# Editing a minibinder against a SnoaL-like protein

The target is a SnoaL-like domain-containing protein from Sphingomonadaceae.

Target sequence: MTETAVADTLAIQRLKAIYCEGADLLPTDAERAAEVLTSVFTADATADYGAGLLEGREAIVGFLVSQISPVRAWLWHAIHSPLIDVDGDDAEARWTIVAMMRDKGSETIERAYGRYADRLIRTPDGWRIAAMRWIEEARA

Starting binder sequence: MKEKKKFKLFKLVLAAFKYQINFFKKNPEDPEAPKKAYRDFKNSYKFLRKAGFKISKKDLLLEMLYLFFYQ

Modelled complex:
Amino acid sequence: MTETAVADTLAIQRLKAIYCEGADLLPTDAERAAEVLTSVFTADATADYGAGLLEGREAIVGFLVSQISPVRAWLWHAIHSPLIDVDGDDAEARWTIVAMMRDKGSETIERAYGRYADRLIRTPDGWRIAAMRWIEEARA
Amino acid sequence: MKEKKKFKLFKLVLAAFKYQINFFKKNPEDPEAPKKAYRDFKNSYKFLRKAGFKISKKDLLLEMLYLFFYQ
Repeated sequence: MTETAVADTLAIQRLKAIYCEGADLLPTDAERAAEVLTSVFTADATADYGAGLLEGREAIVGFLVSQISPVRAWLWHAIHSPLIDVDGDDAEARWTIVAMMRDKGSETIERAYGRYADRLIRTPDGWRIAAMRWIEEARA
Repeated sequence: MKEKKKFKLFKLVLAAFKYQINFFKKNPEDPEAPKKAYRDFKNSYKFLRKAGFKISKKDLLLEMLYLFFYQ
């Protein structure tokens, strides 16, 4: 239904925004970040940040809290330009993202420009990310 | 209360170790694998200590080696 498709699109946009808020918490509140990030993935979700495939929600969240939290002093994601295609209980979505970060001990803010390409599924508790791929376009 | 949350974070770190070990076993010829493993270990140690999980570097290393050889 058209009304259902609109609601699903809004829910998926909200879900990705929650992911970005969780990721942005990694430097300053890793425990809360882990809670938020756990809430957005399916249990068997996969993620590819460019160095191979992480399999399972616990591995994804564990990687993020153990490899981002102790390294970054500050992290911020700006998402925009959503392209969301809903097909029943499945969806594919892409965003353009600028990730900005400053490492501990550095005064330099680095920027990574890229896209997320996600597959999402509707669960009894709402939409969740089932697969996520980071596609870096540029770095400055 | 805090102890329960600390153990939950420790389990997440172990889940990431298991994945990284399985990746190494499937990609034994990656020349950067030892450097990545050491960097990842150091970051994980820093994370667990900051979160208040009291574990020595030696004990964390033994846990990682156990997972590599016995999982």

All structures and outcomes here are computed rather than measured, so real binding may differ.

## 1. Y19N

Each mutant is compared with the template, the best design so far, which for now is the starting binder. Its Y19, on helix 1, rests against the target's loop residues L53 and L54. Y19N is predicted to improve affinity greatly, and this mutant becomes the template.

N19 hydrogen-bonds to the backbone of target L53 and E55 and packs against L54 and A59. Binder F23 now reaches target G52 and binder K26 forms a salt bridge with E55, though binder N43 leaves target P70. A short amide probably suits the loop's exposed backbone and lets the helix settle closer.

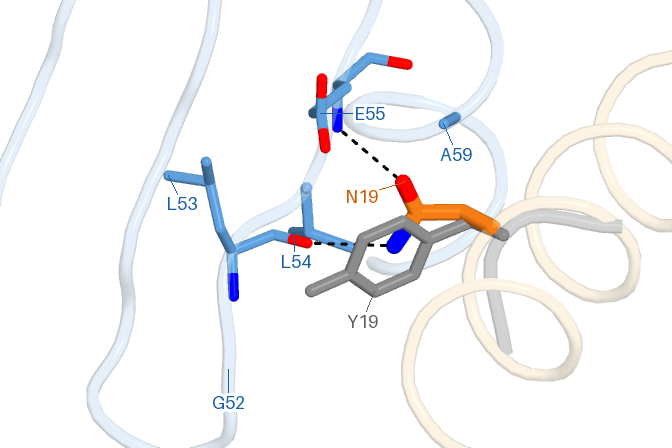
Y19N beside target G52, L53, L54, E55 and A59, with the old side chain gray, the new one orange and target residues blue. Dashes in these pictures mark polar contacts in a single prediction; the text counts only contacts that most of the models share.

## 2. L12A

Binder L12, on helix 1, lies against E58 and V61 of a target helix. The L12A mutant is predicted to be a worse binder than the template, which stays.

Alanine keeps E58 but cannot reach V61. Despite new packing on target A59 and F63, the binder loses N19's bond to L53 and K26's salt bridge. Leucine's bulk may both cover V61 and hold helix 1 in position.

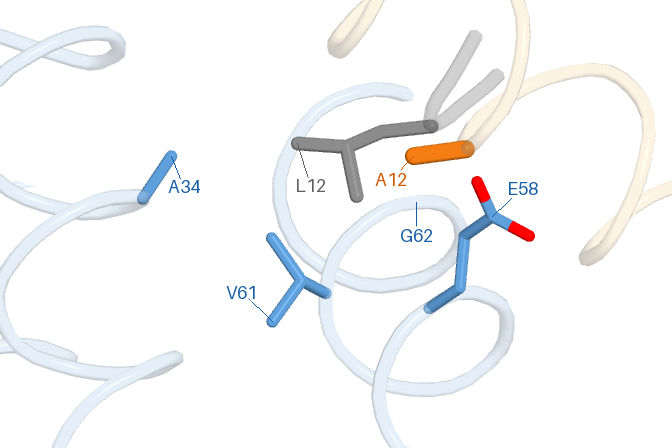
L12A with target A34, E58, V61 and G62.

## 3. N19F

The template's N19 bonds to the backbone of the target loop. The N19F mutant should bind much less avidly, and it is set aside.

F19 packs on target G52, L53 and L54, but its ring cannot make those hydrogen bonds. The contacts from binder F23 and K26 also vanish. As with the original tyrosine, aromatic packing seems a poor substitute for polar pairing.

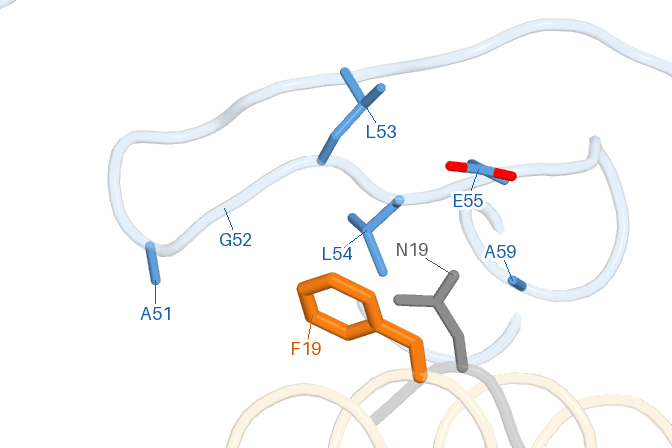
N19F with target A51 through E55, and A59.

## 4. N22K and D40S

Binder N22, on helix 1, has no lasting target contact, while D40, on helix 2, packs against target Q67 and shares a backbone hydrogen bond with it. For this mutant, we'd expect binding on par with the template's, so neither edit is kept.

K22 adds a salt bridge to target E55, and S40 keeps the hydrogen bond without the packing. Binder N43 regains target P70 as F47 loses S69. The changes may cancel, or each may matter little.

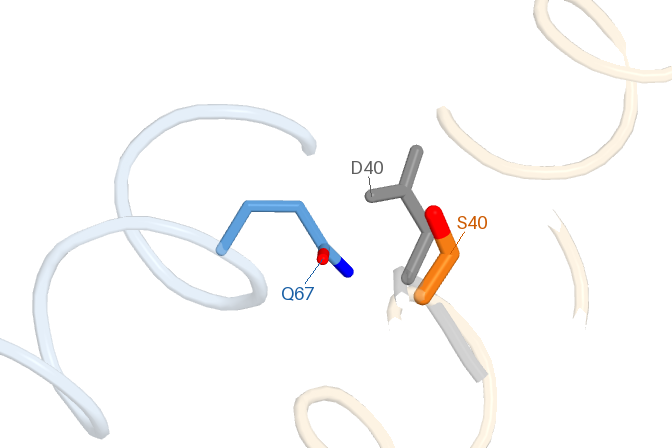
D40S with target Q67.

## 5. A16V

Binder A16, on helix 1, sits against target G62 and F63. With the template as the baseline, A16V sharply lowers predicted affinity and is dropped.

Valine touches the same residues, but over on helix 2, binder F47 loses target A30, S69 and P70. Glycine lets a partner helix approach very closely, so a branched side chain facing G62 plausibly wedges the binder outward.

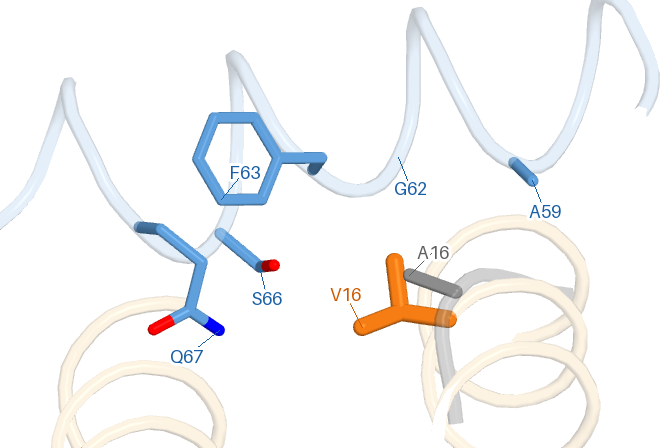
A16V with target A59, G62, F63, S66 and Q67.

## 6. D40N and S44I

Binder D40 and S44, a turn apart on helix 2, both hydrogen-bond with target Q67. In this model, the two edits appear to leave the binder far worse at binding, and the template stands.

N40 preserves the aspartate's contacts, whereas I44 loses the hydrogen bond and only grazes target S66 and Q67. That makes S44I the likelier cause, though the pairing prevents a firm verdict.

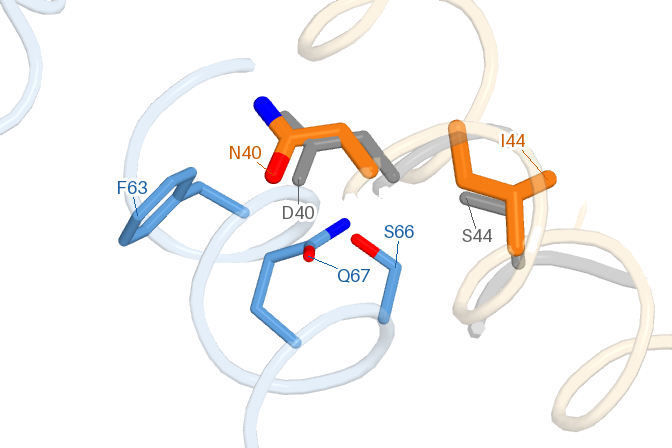
D40N and S44I with target F63, S66 and Q67.

## 7. F47H

Binder F47, on helix 2, spreads across target A30, V65, S66, S69 and P70. F47H is predicted to weaken affinity greatly and is not kept.

The mutant cannot be placed reliably on the target, so its contacts are unknown. Histidine is smaller and more polar than phenylalanine, and probably serves this partly nonpolar patch poorly.

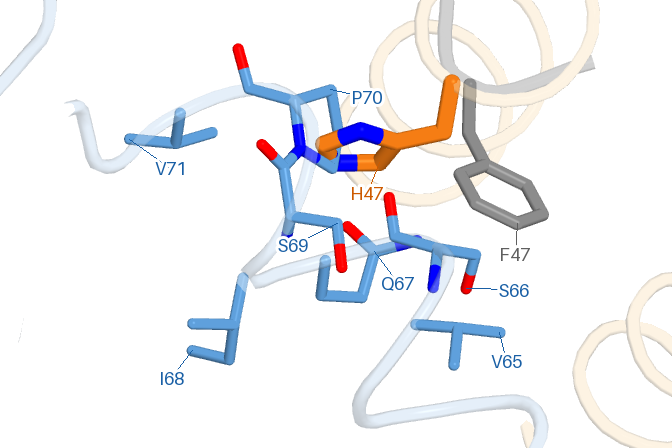
F47H, laid onto the template's pose, with target V65 through V71.

## 8. K5Y and L9I

Early in helix 1, binder K5 and L9 both lean on target E31, and K5 forms a salt bridge with it. The mutant comes out as a worse predicted binder than the template, so both edits are discarded.

Y5 still packs on E31 and bonds to its backbone, but the charge pairing is gone. I9 leaves E31 and merely brushes target A34. Either loss could account for the result.

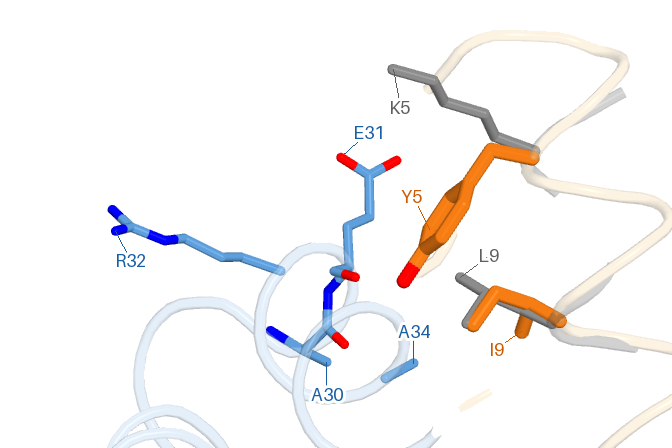
K5Y and L9I with target A30, E31, R32 and A34.

## 9. S44W

Binder S44 hydrogen-bonds to target Q67. The S44W mutant should bind far less avidly than the template, which is retained.

Tryptophan packs against target S66 and gives up the bond to Q67. Isoleucine lost the same bond, and this single edit strengthens the inference that position 44 needs a small polar side chain.

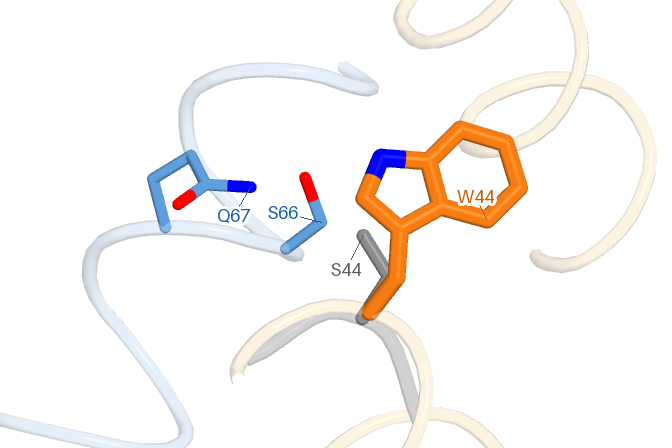
S44W with target S66 and Q67.

## 10. N19F and L67K

Binder N19 ties helix 1 to the target loop, while the binder's own L67, on helix 3, makes no regular target contact. We'd expect this mutant to bind more weakly than the template, and it goes no further.

F19 now also reaches target A51 and F63, yet the loop hydrogen bonds and the F23 and K26 contacts are again missing. K67 stays off the interface. The loss is milder than with N19F alone, perhaps through the wider packing or an indirect effect of L67K.

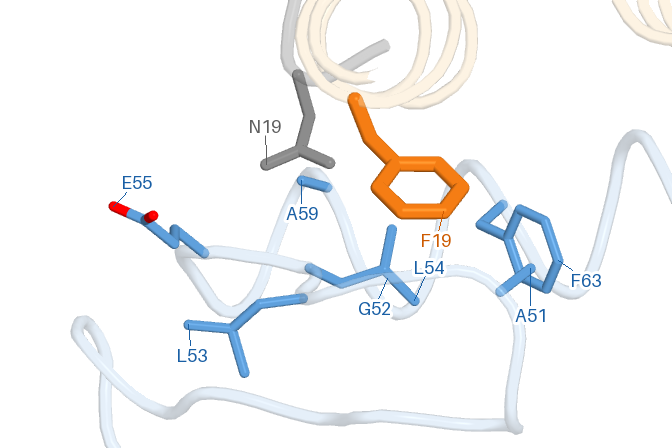
N19F with target A51 through E55, A59 and F63.

## 11. A15H and N19K

Binder A15 packs on target E58, a helical turn before N19 meets the loop. Against the template, these edits lower predicted affinity steeply, and neither is adopted.

No dependable bound arrangement emerges. Histidine may crowd E58, and lysine lacks asparagine's short amide, but their effects cannot be separated.

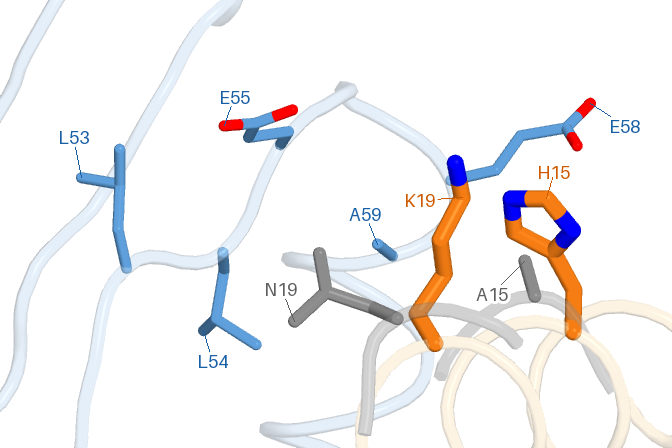
A15H and N19K with target L53, L54, E55, E58 and A59.

## 12. V13I and D40E

Binder V13, on helix 1, lightly touches target G62 and S66, and D40 holds target Q67. In this model, the mutant appears much worse at binding, so the template is unchanged.

I13 packs on S66. E40 still touches Q67 but loses the backbone hydrogen bond, and binder S44 loses its bond to Q67 too. Either enlarged side chain could be disturbing the fit around that glutamine.

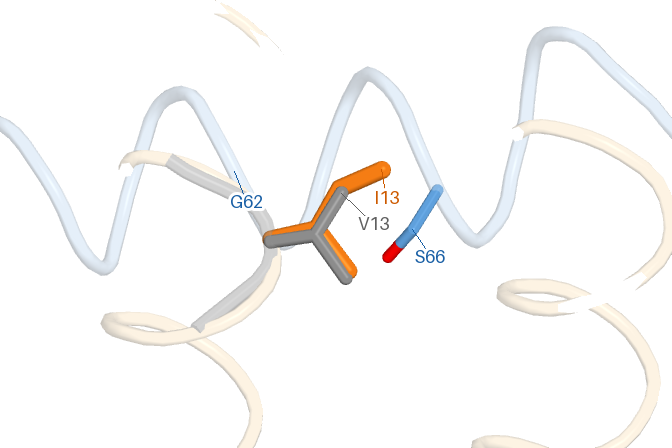
V13I with target G62 and S66.

## 13. A15Q

Binder A15 meets target E58 with just a methyl group. A15Q is predicted to weaken affinity severely and is left behind.

Glutamine also packs on E58, so the contacts do not explain the drop. Limited room is one possibility, which would also fit the mutant carrying histidine here.

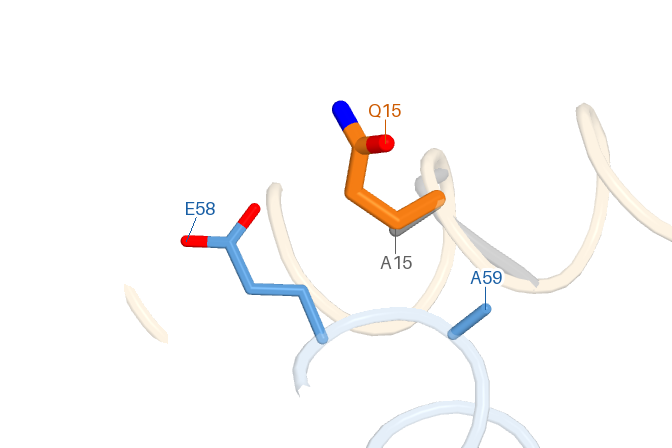
A15Q with target E58 and A59.

## 14. N19V

Besides bonding to the loop, binder N19 packs on target L54 and A59. The N19V mutant is predicted to be a worse binder than the template, so asparagine stays.

Valine keeps that packing but loses the hydrogen bonds, and binder K26 parts from target E55. It costs less than phenylalanine alone did, suggesting that compact size helps and the amide adds a further benefit.

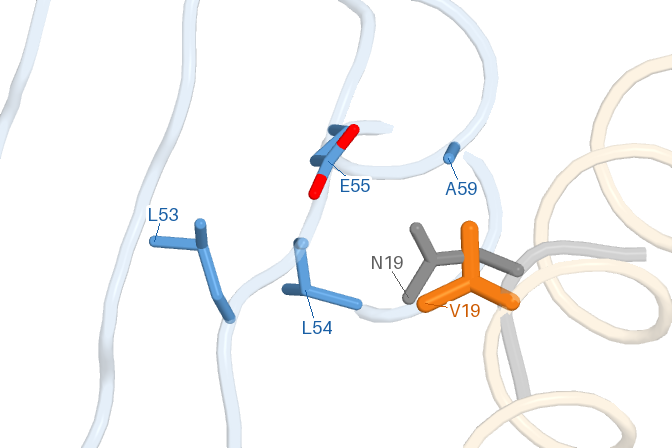
N19V with target L53, L54, E55 and A59.

## 15. L12N

Binder L12 covers target V61 and part of E58. The L12N mutant should bind much less avidly, and the template carries on.

N12 touches V61 but not E58. Binder A15 and K46 pick up target A59 and P70, while N19's bond to L53 and K26's salt bridge disappear, as they did with alanine. Both mutants suggest that a sizable nonpolar residue here supports the loop contacts farther along the helix.

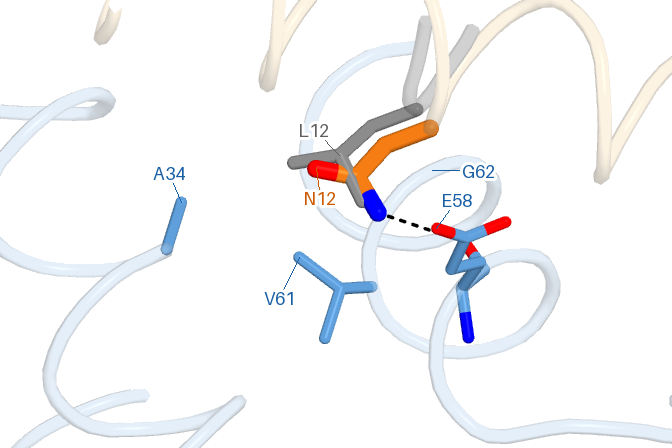
L12N with target A34, E58, V61 and G62.

## 16. A16G

The methyl group of binder A16 nestles against target G62 and F63. For A16G, we'd expect weaker binding than the template's, so alanine remains.

Glycine only skims the target helix, and K26's salt bridge is lost, although binder Q20 and K46 reach target F63 and P70. Glycine also tends to loosen helices. With valine apparently too large, alanine looks like the best fit of those tried.

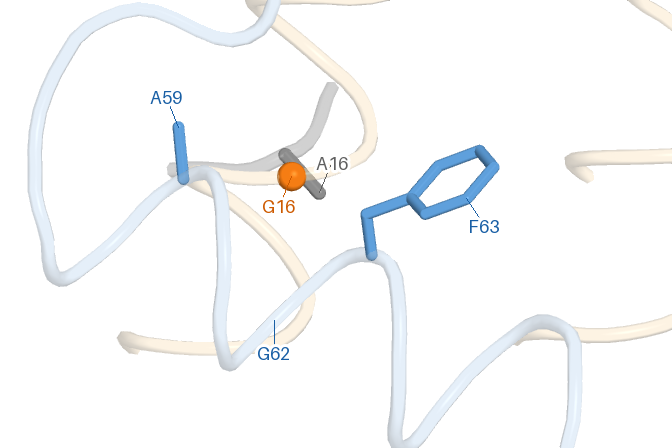
A16G with target A59, G62 and F63.

## 17. K2S and Y38I

Neither binder K2, in the N-terminal loop, nor Y38, on helix 2, keeps contact with the target. Relative to the template, the pair raises predicted affinity, and this mutant becomes the new template.

S2 and I38 also stay off the interface, so direct contacts offer no explanation. The binder's own fold may benefit, but neither edit can be credited alone.

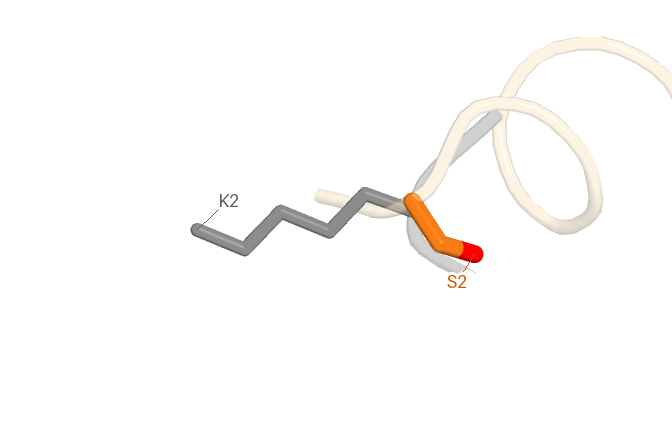
K2S, with no target residue near enough to draw.

## 18. F23Y and K36F

Binder F23, on helix 1, rests on target G52, while K36, on helix 2, has no consistent target partner. In this model, the edits appear to leave the binder worse at binding, and both are dropped.

Y23 keeps only a faint touch on G52, and F36 packs on target A51. The added hydroxyl may unseat the ring, or losing the lysine may cost more than the new packing returns.

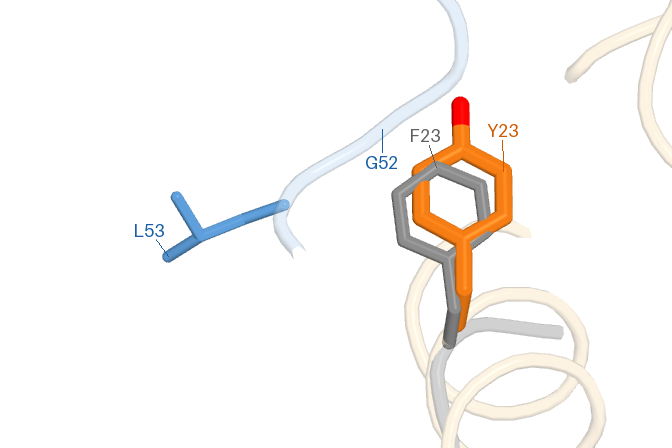
F23Y with target G52 and L53.

## What this target wants

The best design is mutant 17, which carries K2S, Y19N and Y38I and is predicted to bind far better than the starting binder.

Final binder sequence: MSEKKKFKLFKLVLAAFKNQINFFKKNPEDPEAPKKAIRDFKNSYKFLRKAGFKISKKDLLLEMLYLFFYQ

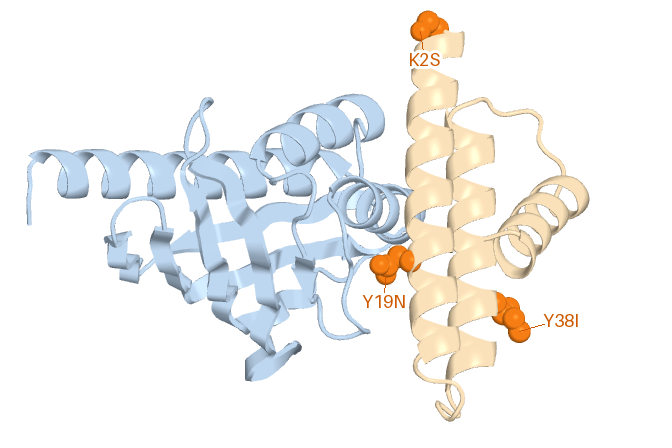
The final complex, with the target pale blue, the binder pale orange and the side chains that differ from the start as orange spheres.

On binder helix 1, the predictions favor leucine at 12 against target E58 and V61, alanine at 15 against E58, and alanine at 16 against G62 and F63. Position 19 does best with asparagine, whose amide pairs with the backbone of target L53 and E55. Binder F23 on G52, K26 on E55 and K5 on E31 complete this side, though none was tested alone.

On helix 2, the predictions favor short polar residues around target Q67, supplied by binder D40, N43 and especially S44. Phenylalanine at 47 covers the patch formed by target A30, V65, S66, S69 and P70.

They disfavor added bulk at binder positions 15, 16 and 44, glycine at 16, aromatic or purely nonpolar residues at 19, and smaller or more polar replacements for L12 and F47. New contacts elsewhere are not expected to make up for disturbing these close fits.